# Antibody Fv variants against the toxin HicA

The target was the toxin HicA from the Patescibacteria group: MAKLPNLKPREIAEILLNAGFVEETTKSAHRTYRHPTKRKYTTVSFHPGTIPQGTFRAIIRQTGMTPEEFLSYKKRKK

The starting Fv, with VH and VL each numbered sequentially, was: VH: QVQLVQSGAEVKKPGASVKVSCKASGYTFDRNIMHWVRQAPGQGLEWMGRILPQYDNIKYAPRLQDRVTMTRDTSTSTVYMELSSLRSEDTAVYYCAREPLPFDPTGDTKGYWGQGTTVTVSS VL: DVVMTQSPLSLPVTLGQPASISCKSSQSLVTFMDNQRLNWFQQRPGQSPRRLIYKGSNRDSGVPDRFSGSGSGTDFTLKISRVEAEDVGVYYCMQTYHDPHTFGQGTRLEIK

Structure prediction before any mutation:
């Protein structure tokens, strides 16, 4: 499988927010992001360090996006 | 002005390797999908793989994955495709092709193709 | 691999007449964001391909409005409302949703 970038939970969450997902309030390190109209959701575990590759692939798959689509919502540093 | 300029034609013997370069200018190198596509004489287009230069994220066509390597050099805005263990069937024109990322609210959405690099594999 | 089937493979057309090229995918190309991961390319004789249509129906910049793309899911169509001499060439569809990405076989458009 193609290698995904090594991203931290906050970076993945930012991508989800940019793509129109909404964070559901929770008291745990596991935050759910839900898209209000596309009826998709995924959960991101906020632990120190980058998200493992297999977990990251599962997150993308649960959103219904291709990796290219998902990564396109990552803000460009300029 | 956006350009994809590829390296020149190559003649190779079976078993050798070839490395084709594709230099991008006139657009943001990192926010693109760069595809490699080849066309054997008289044939259609075959997708070989693609790289996301910003992430060095690469996907290869399964038929070629054991012989193809794609790399990039962000300092020169250049992507490379190397094909090893060449066979006569690898005789083709090799193209790089830009595809914009699916979401880019500010960018040029146009696709571009390089001029092509002819690789001839003959004994 | 997703098979992209084009028809016809050879398309002779009289100047000024419409042309229509079909592309059928063995699997759906619709993504979560309602994008059709289907592109159309034109390759004029002796030239590199150029993109005409992206996301199923969007014309690339600089492409004449006589070209249009339509369809969704598995069935896609490229139409040329009035064929001009410069439209001679081979037309390819390509899907970019499933791995590996795949092209149709090509449709050769010729002037009668």
């Amino acid at each position: 499988m193609a290698k995904l970038p090594n991203l931290k939970p906050r970076e993945i969450a930012e991508i989800l927010l940019n793509a129109g997902f909404v964070e559901e309030t929770t008291k745990s390190a596991h935050r759910t992001y839900r898209h209000p109209t596309k009826r998709k959701y995924t959960t991101v575990s906020f632990h120190p360090g980058t998200i493992p590759q297999g977990t990251f692939r599962a997150i993308i798959r649960q959103t219904g996006m291709t990796p290219e689509e998902f990564l396109s919502y990552k803000k460009r540093k300029k | 002005q956006v350009q994809l300029v590829q390296s020149g034609a190559e003649v190779k013997k079976p078993g050798a390797s070839v490395k084709v370069s594709c230099k991008a200018s006139g657009y943001t190198f990192d926010r693109n999908i760069m595809h490699w596509v080849r066309q054997a004489p008289g044939q259609g287009l075959e997708w070989m793989g693609r790289i996301l230069p910003q992430y060095d994220n690469i996907k290869y066509a399964p038929r070629l994955q054991d012989r193809v390597t794609m790399t990039r050099d962000t300092s020169t805005s250049t992507v490379y495709m190397e094909l090893s263990s060449l066979r006569s069937e690898d005789t083709a024109v090799y193209y790089c092709a830009r595809e914009p990322l699916p979401f880019d609210p500010t960018g040029d959405t146009k696709g571009y193709w390089g001029q092509g690099t002819t690789v001839t594999v003959s004994s | 691999d997703v098979v992209m089937t084009q028809s016809p493979l050879s398309l002779p057309v009289t100047l000024g007449q419409p042309a229509s090229i079909s592309c059928k995918s063995s699997q759906s190309l619709v993504t979560f964001m309602d994008n059709q991961r289907l592109n159309w390319f034109q390759q004029r004789p002796g030239q590199s391909p150029r993109r005409l249509i992206y996301k199923g129906s969007n014309r690339d910049s600089g492409v004449p409005d006589r070209f249009s793309g339509s369809g969704s899911g598995t069935d896609f169509t490229l139409k040329i409302s009035r064929v001009e001499a410069e439209d001679v060439g081979v037309y390819y569809c390509m899907q970019t949703y499933h791995d590996p990405h795949t092209f149709g076989q090509g449709t050769r458009l010729e002037i009668k």

Every structure and effect on binding described here came from computation, not experiment.

Step 1. The starting Fv, our first template, received VH Arg31→Trp and VH Ile33→Leu. The arginine had hydrogen-bonded to the backbone of target Ser72 and lain against Arg76, while the isoleucine touched target Glu68. Status of the pair: predicted affinity diminished, and the template stayed. The variant could not be placed reliably on the target, so contacts offered no explanation.

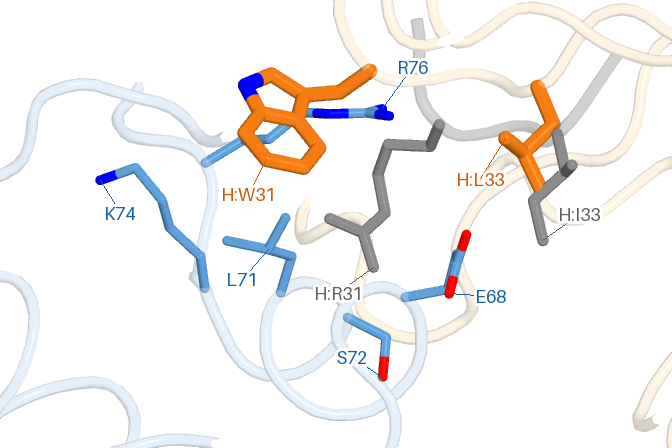
VH Arg31→Trp and Ile33→Leu near target Glu68, Ser72 and Arg76, with old side chains gray, new ones orange and target residues blue. Only one of the repeated predictions is pictured each time, with dashes for its possible hydrogen bonds; the description keeps to bonds found in a majority of the models.

Step 2. VH Asn57→Tyr, in CDR-H2, replaced a residue hydrogen-bonded to the backbone of target Lys3. Grafting it onto the template greatly improved the predicted grip, and this variant became the template. The tyrosine lay across target Ala2, Lys3, Leu4, Pro67 and Glu68. Spanning the target's N-terminal loop and a helix was probably worth more than the lost hydrogen bond.

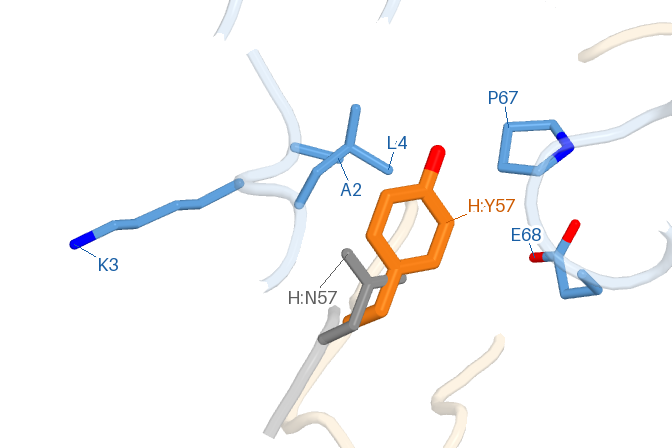
VH Asn57→Tyr with target Ala2, Lys3, Leu4, Pro67 and Glu68.

Step 3. VH Tyr57→Phe removed the hydroxyl from the ring spanning that loop and helix. Think of it as a predicted downgrade to binding; tyrosine stayed. Phenylalanine touched the same target residues, so the contacts did not explain the loss, though the comparison suggested that the hydroxyl mattered.

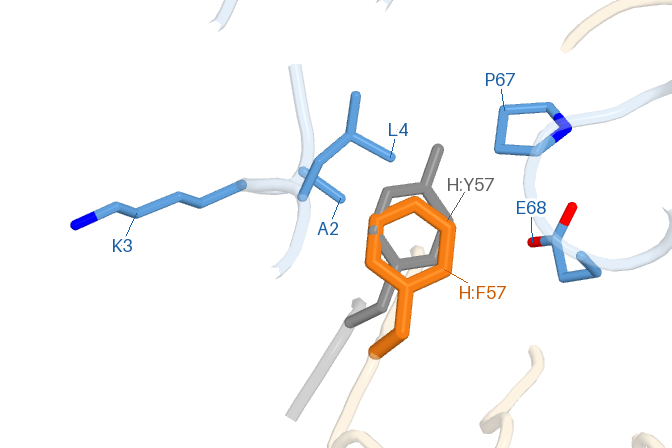
VH Tyr57→Phe with target Ala2, Lys3, Leu4, Pro67 and Glu68.

Step 4. VH Arg31→Lys came with VH Tyr57→His. In this template the arginine bonded to the backbones of target Ser72 and Lys74, and the tyrosine covered the patch around target Leu4 and Pro67. Predicted affinity diminished sharply, and both mutations were dropped. No trustworthy model of the complex emerged. Lysine has fewer hydrogen-bond donors and histidine a smaller ring, so either could have contributed.

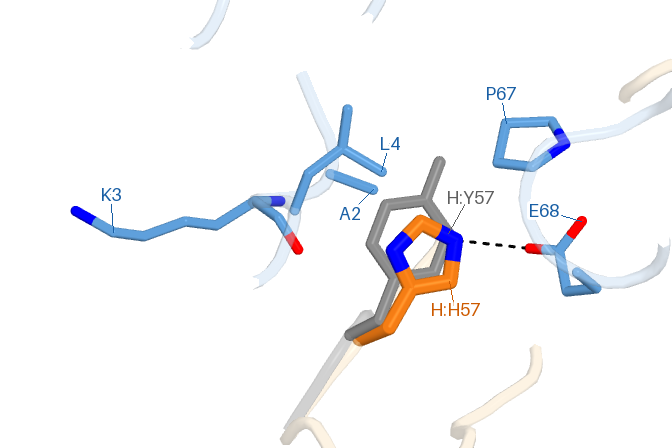
VH Tyr57→His with target Ala2, Lys3, Leu4, Pro67 and Glu68.

Step 5. VL Thr31→Gly, in CDR-L1, removed a side chain hydrogen-bonded to target Glu69. Grafting it in left the modelled grip about unchanged, and the template kept threonine. Glycine only grazed target Gly64. The hydrogen bond apparently added little, as often happens where water can take its place.

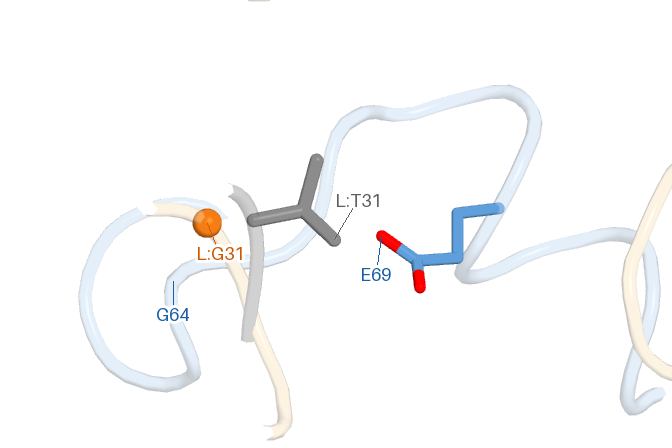
VL Thr31→Gly with target Gly64 and Glu69.

Step 6. VH Thr28→Asp was paired with VL Phe32→Glu. The threonine had just brushed target Arg76. The phenylalanine had nestled among target Phe21, His35, Lys38, Lys40, Gly64 and Met65, with a main-chain hydrogen bond to Gly64. The pair amounted to a predicted downgrade and was set aside. The aspartate formed a salt bridge with target Arg76, but the glutamate only skimmed the target. The Fv shifted: VL Met33 met target Lys38 and Gly64, VL Asp34 lost its salt bridge to Lys38, and VL Tyr97 left target Thr66. Taking a ring out of a partly hydrophobic patch plausibly outweighed the new charge pair.

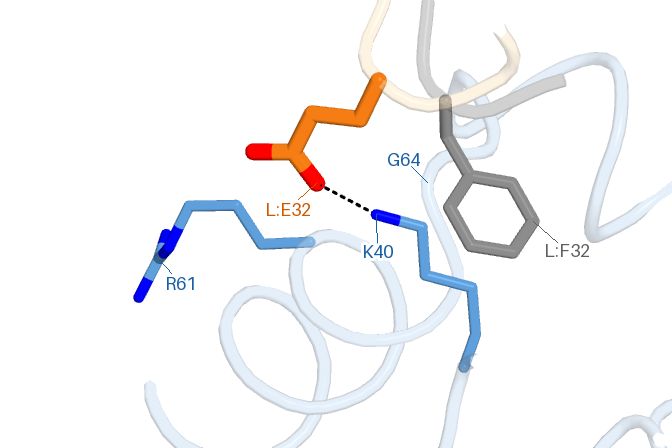
VL Phe32→Glu with target Lys40, Arg61 and Gly64, the old binder laid onto the new pose.

Step 7. VH Arg50→Gly, in CDR-H2, came with VL Tyr97→Leu, in CDR-L3. The arginine had made a salt bridge with target Glu68, while the tyrosine rested on target Thr66 and bonded to the Gly64 backbone. Status of the pair: predicted affinity improved, and both entered the template. The glycine made no lasting contact, the leucine hardly reached Thr66, and VL Phe32 lost its bond to Gly64. However, VH Lys59 took over the Glu68 salt bridge, and VH Tyr57 reached target Leu71. Smaller residues may have let their neighbours settle, though neither mutation was tested alone.

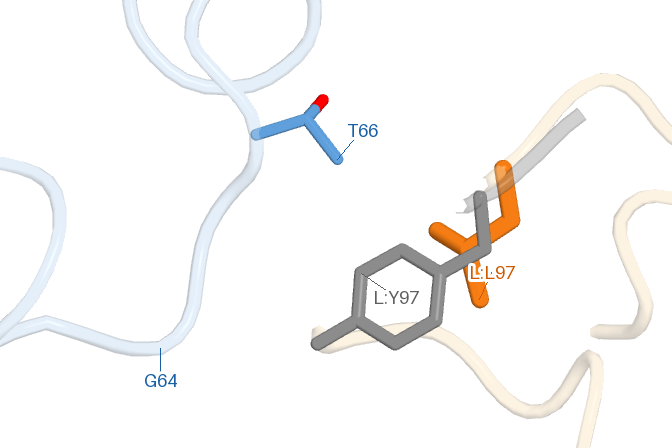
VL Tyr97→Leu with target Gly64 and Thr66.

Step 8. VH Tyr55→Val and VH Phe103→Leu replaced aromatic residues in CDR-H2 and CDR-H3. The tyrosine had touched target Pro5, Leu71 and Lys74, bonding to the backbones of Leu71 and Lys74. The phenylalanine had lain on target Ser72 and Tyr73, its backbone bonded to Ser72. Together the mutations loosened the predicted grip, and the template stood. Valine kept Leu71 and Lys74, and leucine met target Tyr73 and Lys75, but those hydrogen bonds vanished, and VH Pro102 left target Glu68 and Glu69. The shorter side chains probably held the helix less well.

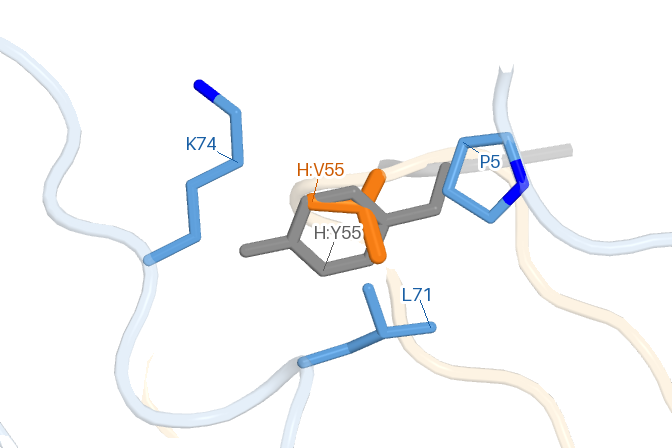
VH Tyr55→Val with target Pro5, Leu71 and Lys74.

Step 9. VH Leu101→Arg changed a CDR-H3 residue resting on target Ser72. Think of this as a downgrade to computed binding; leucine stayed. Arginine still touched Ser72 but gained no salt bridge, while VH Tyr57 lost target Leu71 and VH Lys59 drew back from close packing on target Glu68. Added positive charge may have sat poorly near target Lys74 and Arg76.

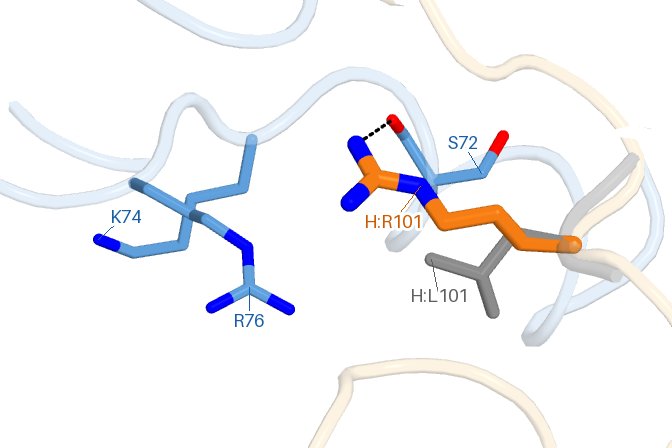
VH Leu101→Arg with target Ser72, Lys74 and Arg76.

Step 10. VH Pro102→Ile came with VH Phe103→Ser. The proline had sat against target Glu68 and Glu69, and the phenylalanine against Ser72 and Tyr73. Predicted affinity diminished versus the template, which was kept. Isoleucine touched only Glu69. Serine retained both neighbours and hydrogen-bonded to Ser72, and VH Asp30 gained a salt bridge with target Arg76. These polar gains seemingly could not offset a poorer fit along the helix.

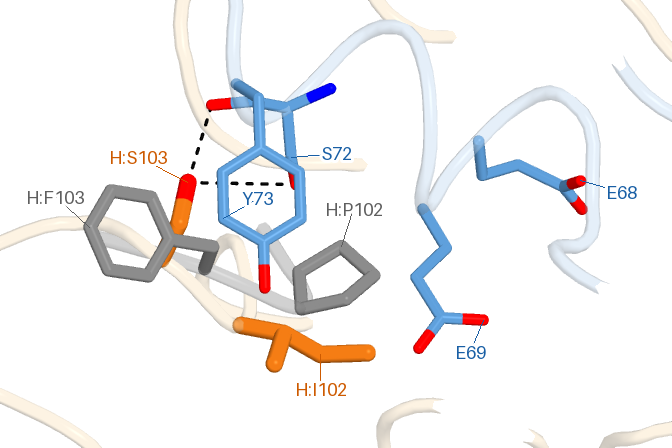
VH Pro102→Ile and Phe103→Ser with target Glu68, Glu69, Ser72 and Tyr73.

Step 11. VH Lys59→Arg was combined with VL Phe32→Arg. The lysine had paired with target Glu68, and the phenylalanine had contacted target Phe21, His35, Lys38 and Met65. Grafting both onto the template greatly loosened its predicted grip, and neither was kept. The variant's position was too uncertain to read contacts from. An arginine in that hydrophobic, lysine-flanked patch was a plausible cause, but the VH mutation could not be excluded.

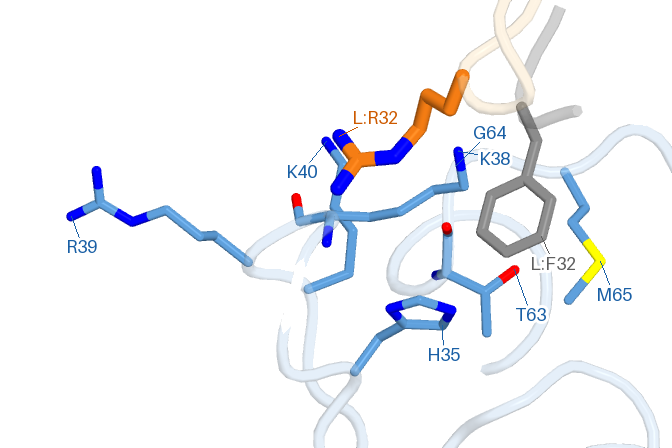
VL Phe32→Arg with target His35, Lys38, Lys40 and Met65, the variant laid onto the earlier design's pose.

Step 12. VH Pro102→Ile alone replaced the proline lying against target Glu68 and Glu69. It was a large predicted downgrade, so proline stayed. Isoleucine again missed Glu68, and VL Met33 lost target Tyr73, although VL Phe32 gained target Lys40. Proline's compact, rigid ring probably shaped CDR-H3 to the helix in a way that a branched side chain could not.

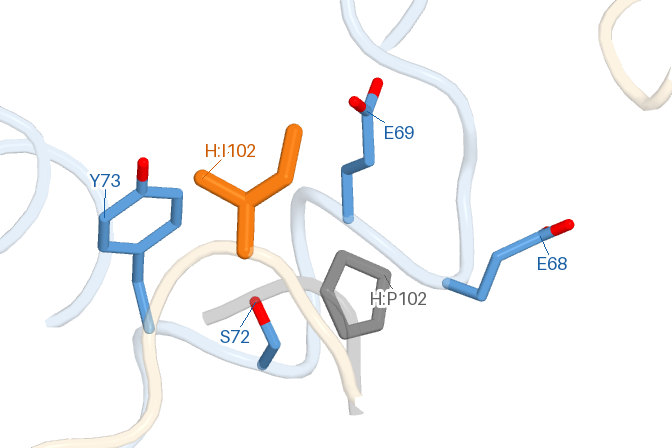
VH Pro102→Ile with target Glu68, Glu69, Ser72 and Tyr73.

Step 13. VH Thr28→Ser accompanied VH Pro102→Ile. In this template the threonine leaned on target Arg76, and the proline on Glu68 and Glu69. Status of the pair: predicted affinity diminished, and the template held. Serine scarcely reached Arg76, and isoleucine touched only Glu69. Losing proline was again the likely cost; the contacts did not explain why it was milder than in step 12.

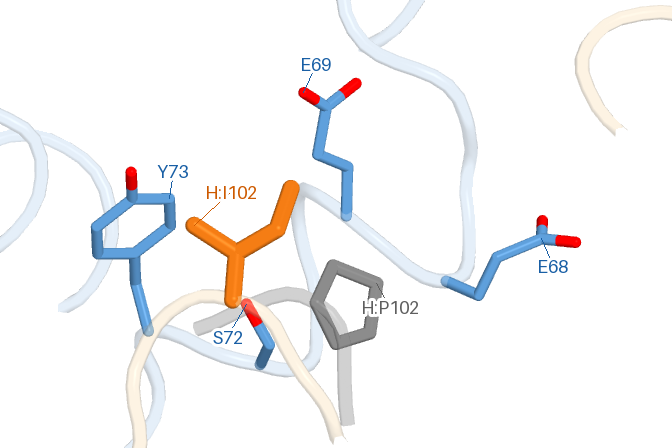
VH Pro102→Ile in the step 13 variant, with target Glu68, Glu69, Ser72 and Tyr73.

Step 14. VH Thr106→Gly, in CDR-H3, came with VL Thr31→Gly. The VH threonine had no stable contact with the target, and the VL threonine by now only grazed target Glu69. Grafting the pair in improved the predicted grip, giving a new template. Neither glycine added contacts, but VH Asp104 formed a salt bridge with target Arg76, VL Arg37 formed one with target Glu69, and the VL Phe32 backbone also bonded to Glu69. Extra room or flexibility probably let the loops adjust. The VL mutation had been neutral alone, but on an earlier template, so the credit stayed with the pair.

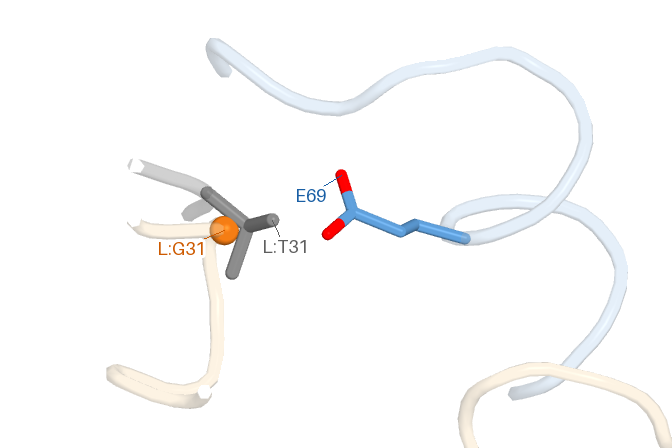
VL Thr31→Gly with target Glu69.

Step 15. VH Leu52→Arg and VH Tyr57→Ile both altered CDR-H2. The leucine had touched target Glu68 and Leu71, and the tyrosine had stretched from those residues to the target's N-terminus. Think of the pair as a large predicted downgrade; neither was adopted. Arginine touched Leu71 and bonded to its backbone, while isoleucine met only target Pro5. VH Arg31 lost its bond to target Ser72, and VH Tyr55 and Lys59 lost packing on target Leu71 and Glu68, respectively. Removing the ring while inserting a long, charged neighbour likely unsettled the whole patch.

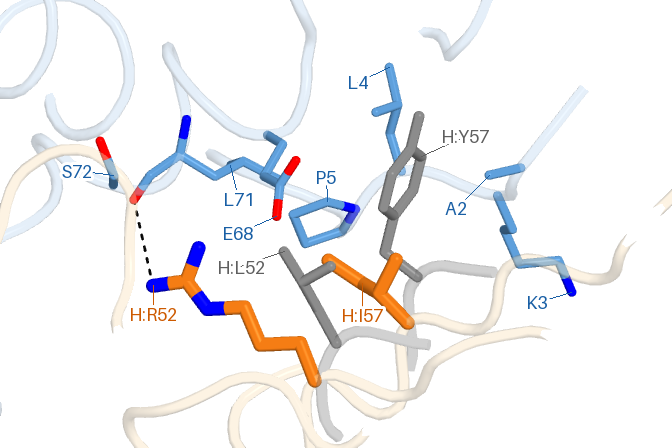
VH Leu52→Arg and Tyr57→Ile with target Leu4, Pro5, Glu68, Leu71 and Ser72.

The best design was the step 14 template, carrying VH Arg50→Gly, Asn57→Tyr and Thr106→Gly with VL Thr31→Gly and Tyr97→Leu. It was predicted to bind far better than the start, and its interface was modelled with moderate confidence. Its sequence was: VH: QVQLVQSGAEVKKPGASVKVSCKASGYTFDRNIMHWVRQAPGQGLEWMGGILPQYDYIKYAPRLQDRVTMTRDTSTSTVYMELSSLRSEDTAVYYCAREPLPFDPGGDTKGYWGQGTTVTVSS VL: DVVMTQSPLSLPVTLGQPASISCKSSQSLVGFMDNQRLNWFQQRPGQSPRRLIYKGSNRDSGVPDRFSGSGSGTDFTLKISRVEAEDVGVYYCMQTLHDPHTFGQGTRLEIK

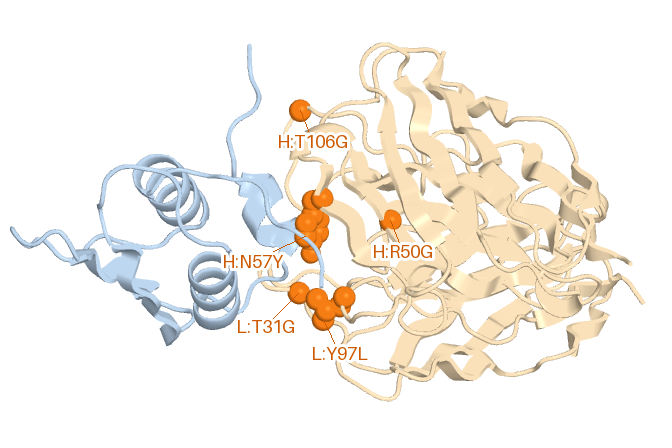
The final complex, with the target pale blue, the binder pale orange and side chains that differ from the start as orange spheres.

So what did HicA want from a binder? The predictions favored close packing along its helix from Pro67 to Tyr73. The clearest preferences were tyrosine at VH 57, bridging to the target's N-terminus, proline at VH 102, and leucine over arginine at VH 101. Paired mutations suggested, less firmly, keeping VH Arg31 and Leu52 and the aromatic rings of VH Tyr55, VH Phe103 and VL Phe32.

Around that core, the favored model paired VH Lys59 with target Glu68, VL Arg37 with Glu69, VH Asp104 with Arg76, and VL Asp34 with Lys38. Glycines at VH 50, VH 106 and VL 31, and leucine at VL 97, may have made room for several of those pairs. The predictions argued against shrinking the contacting aromatics, replacing the proline, or putting charges where hydrophobic side chains met the target, even when a new hydrogen bond or salt bridge came in exchange.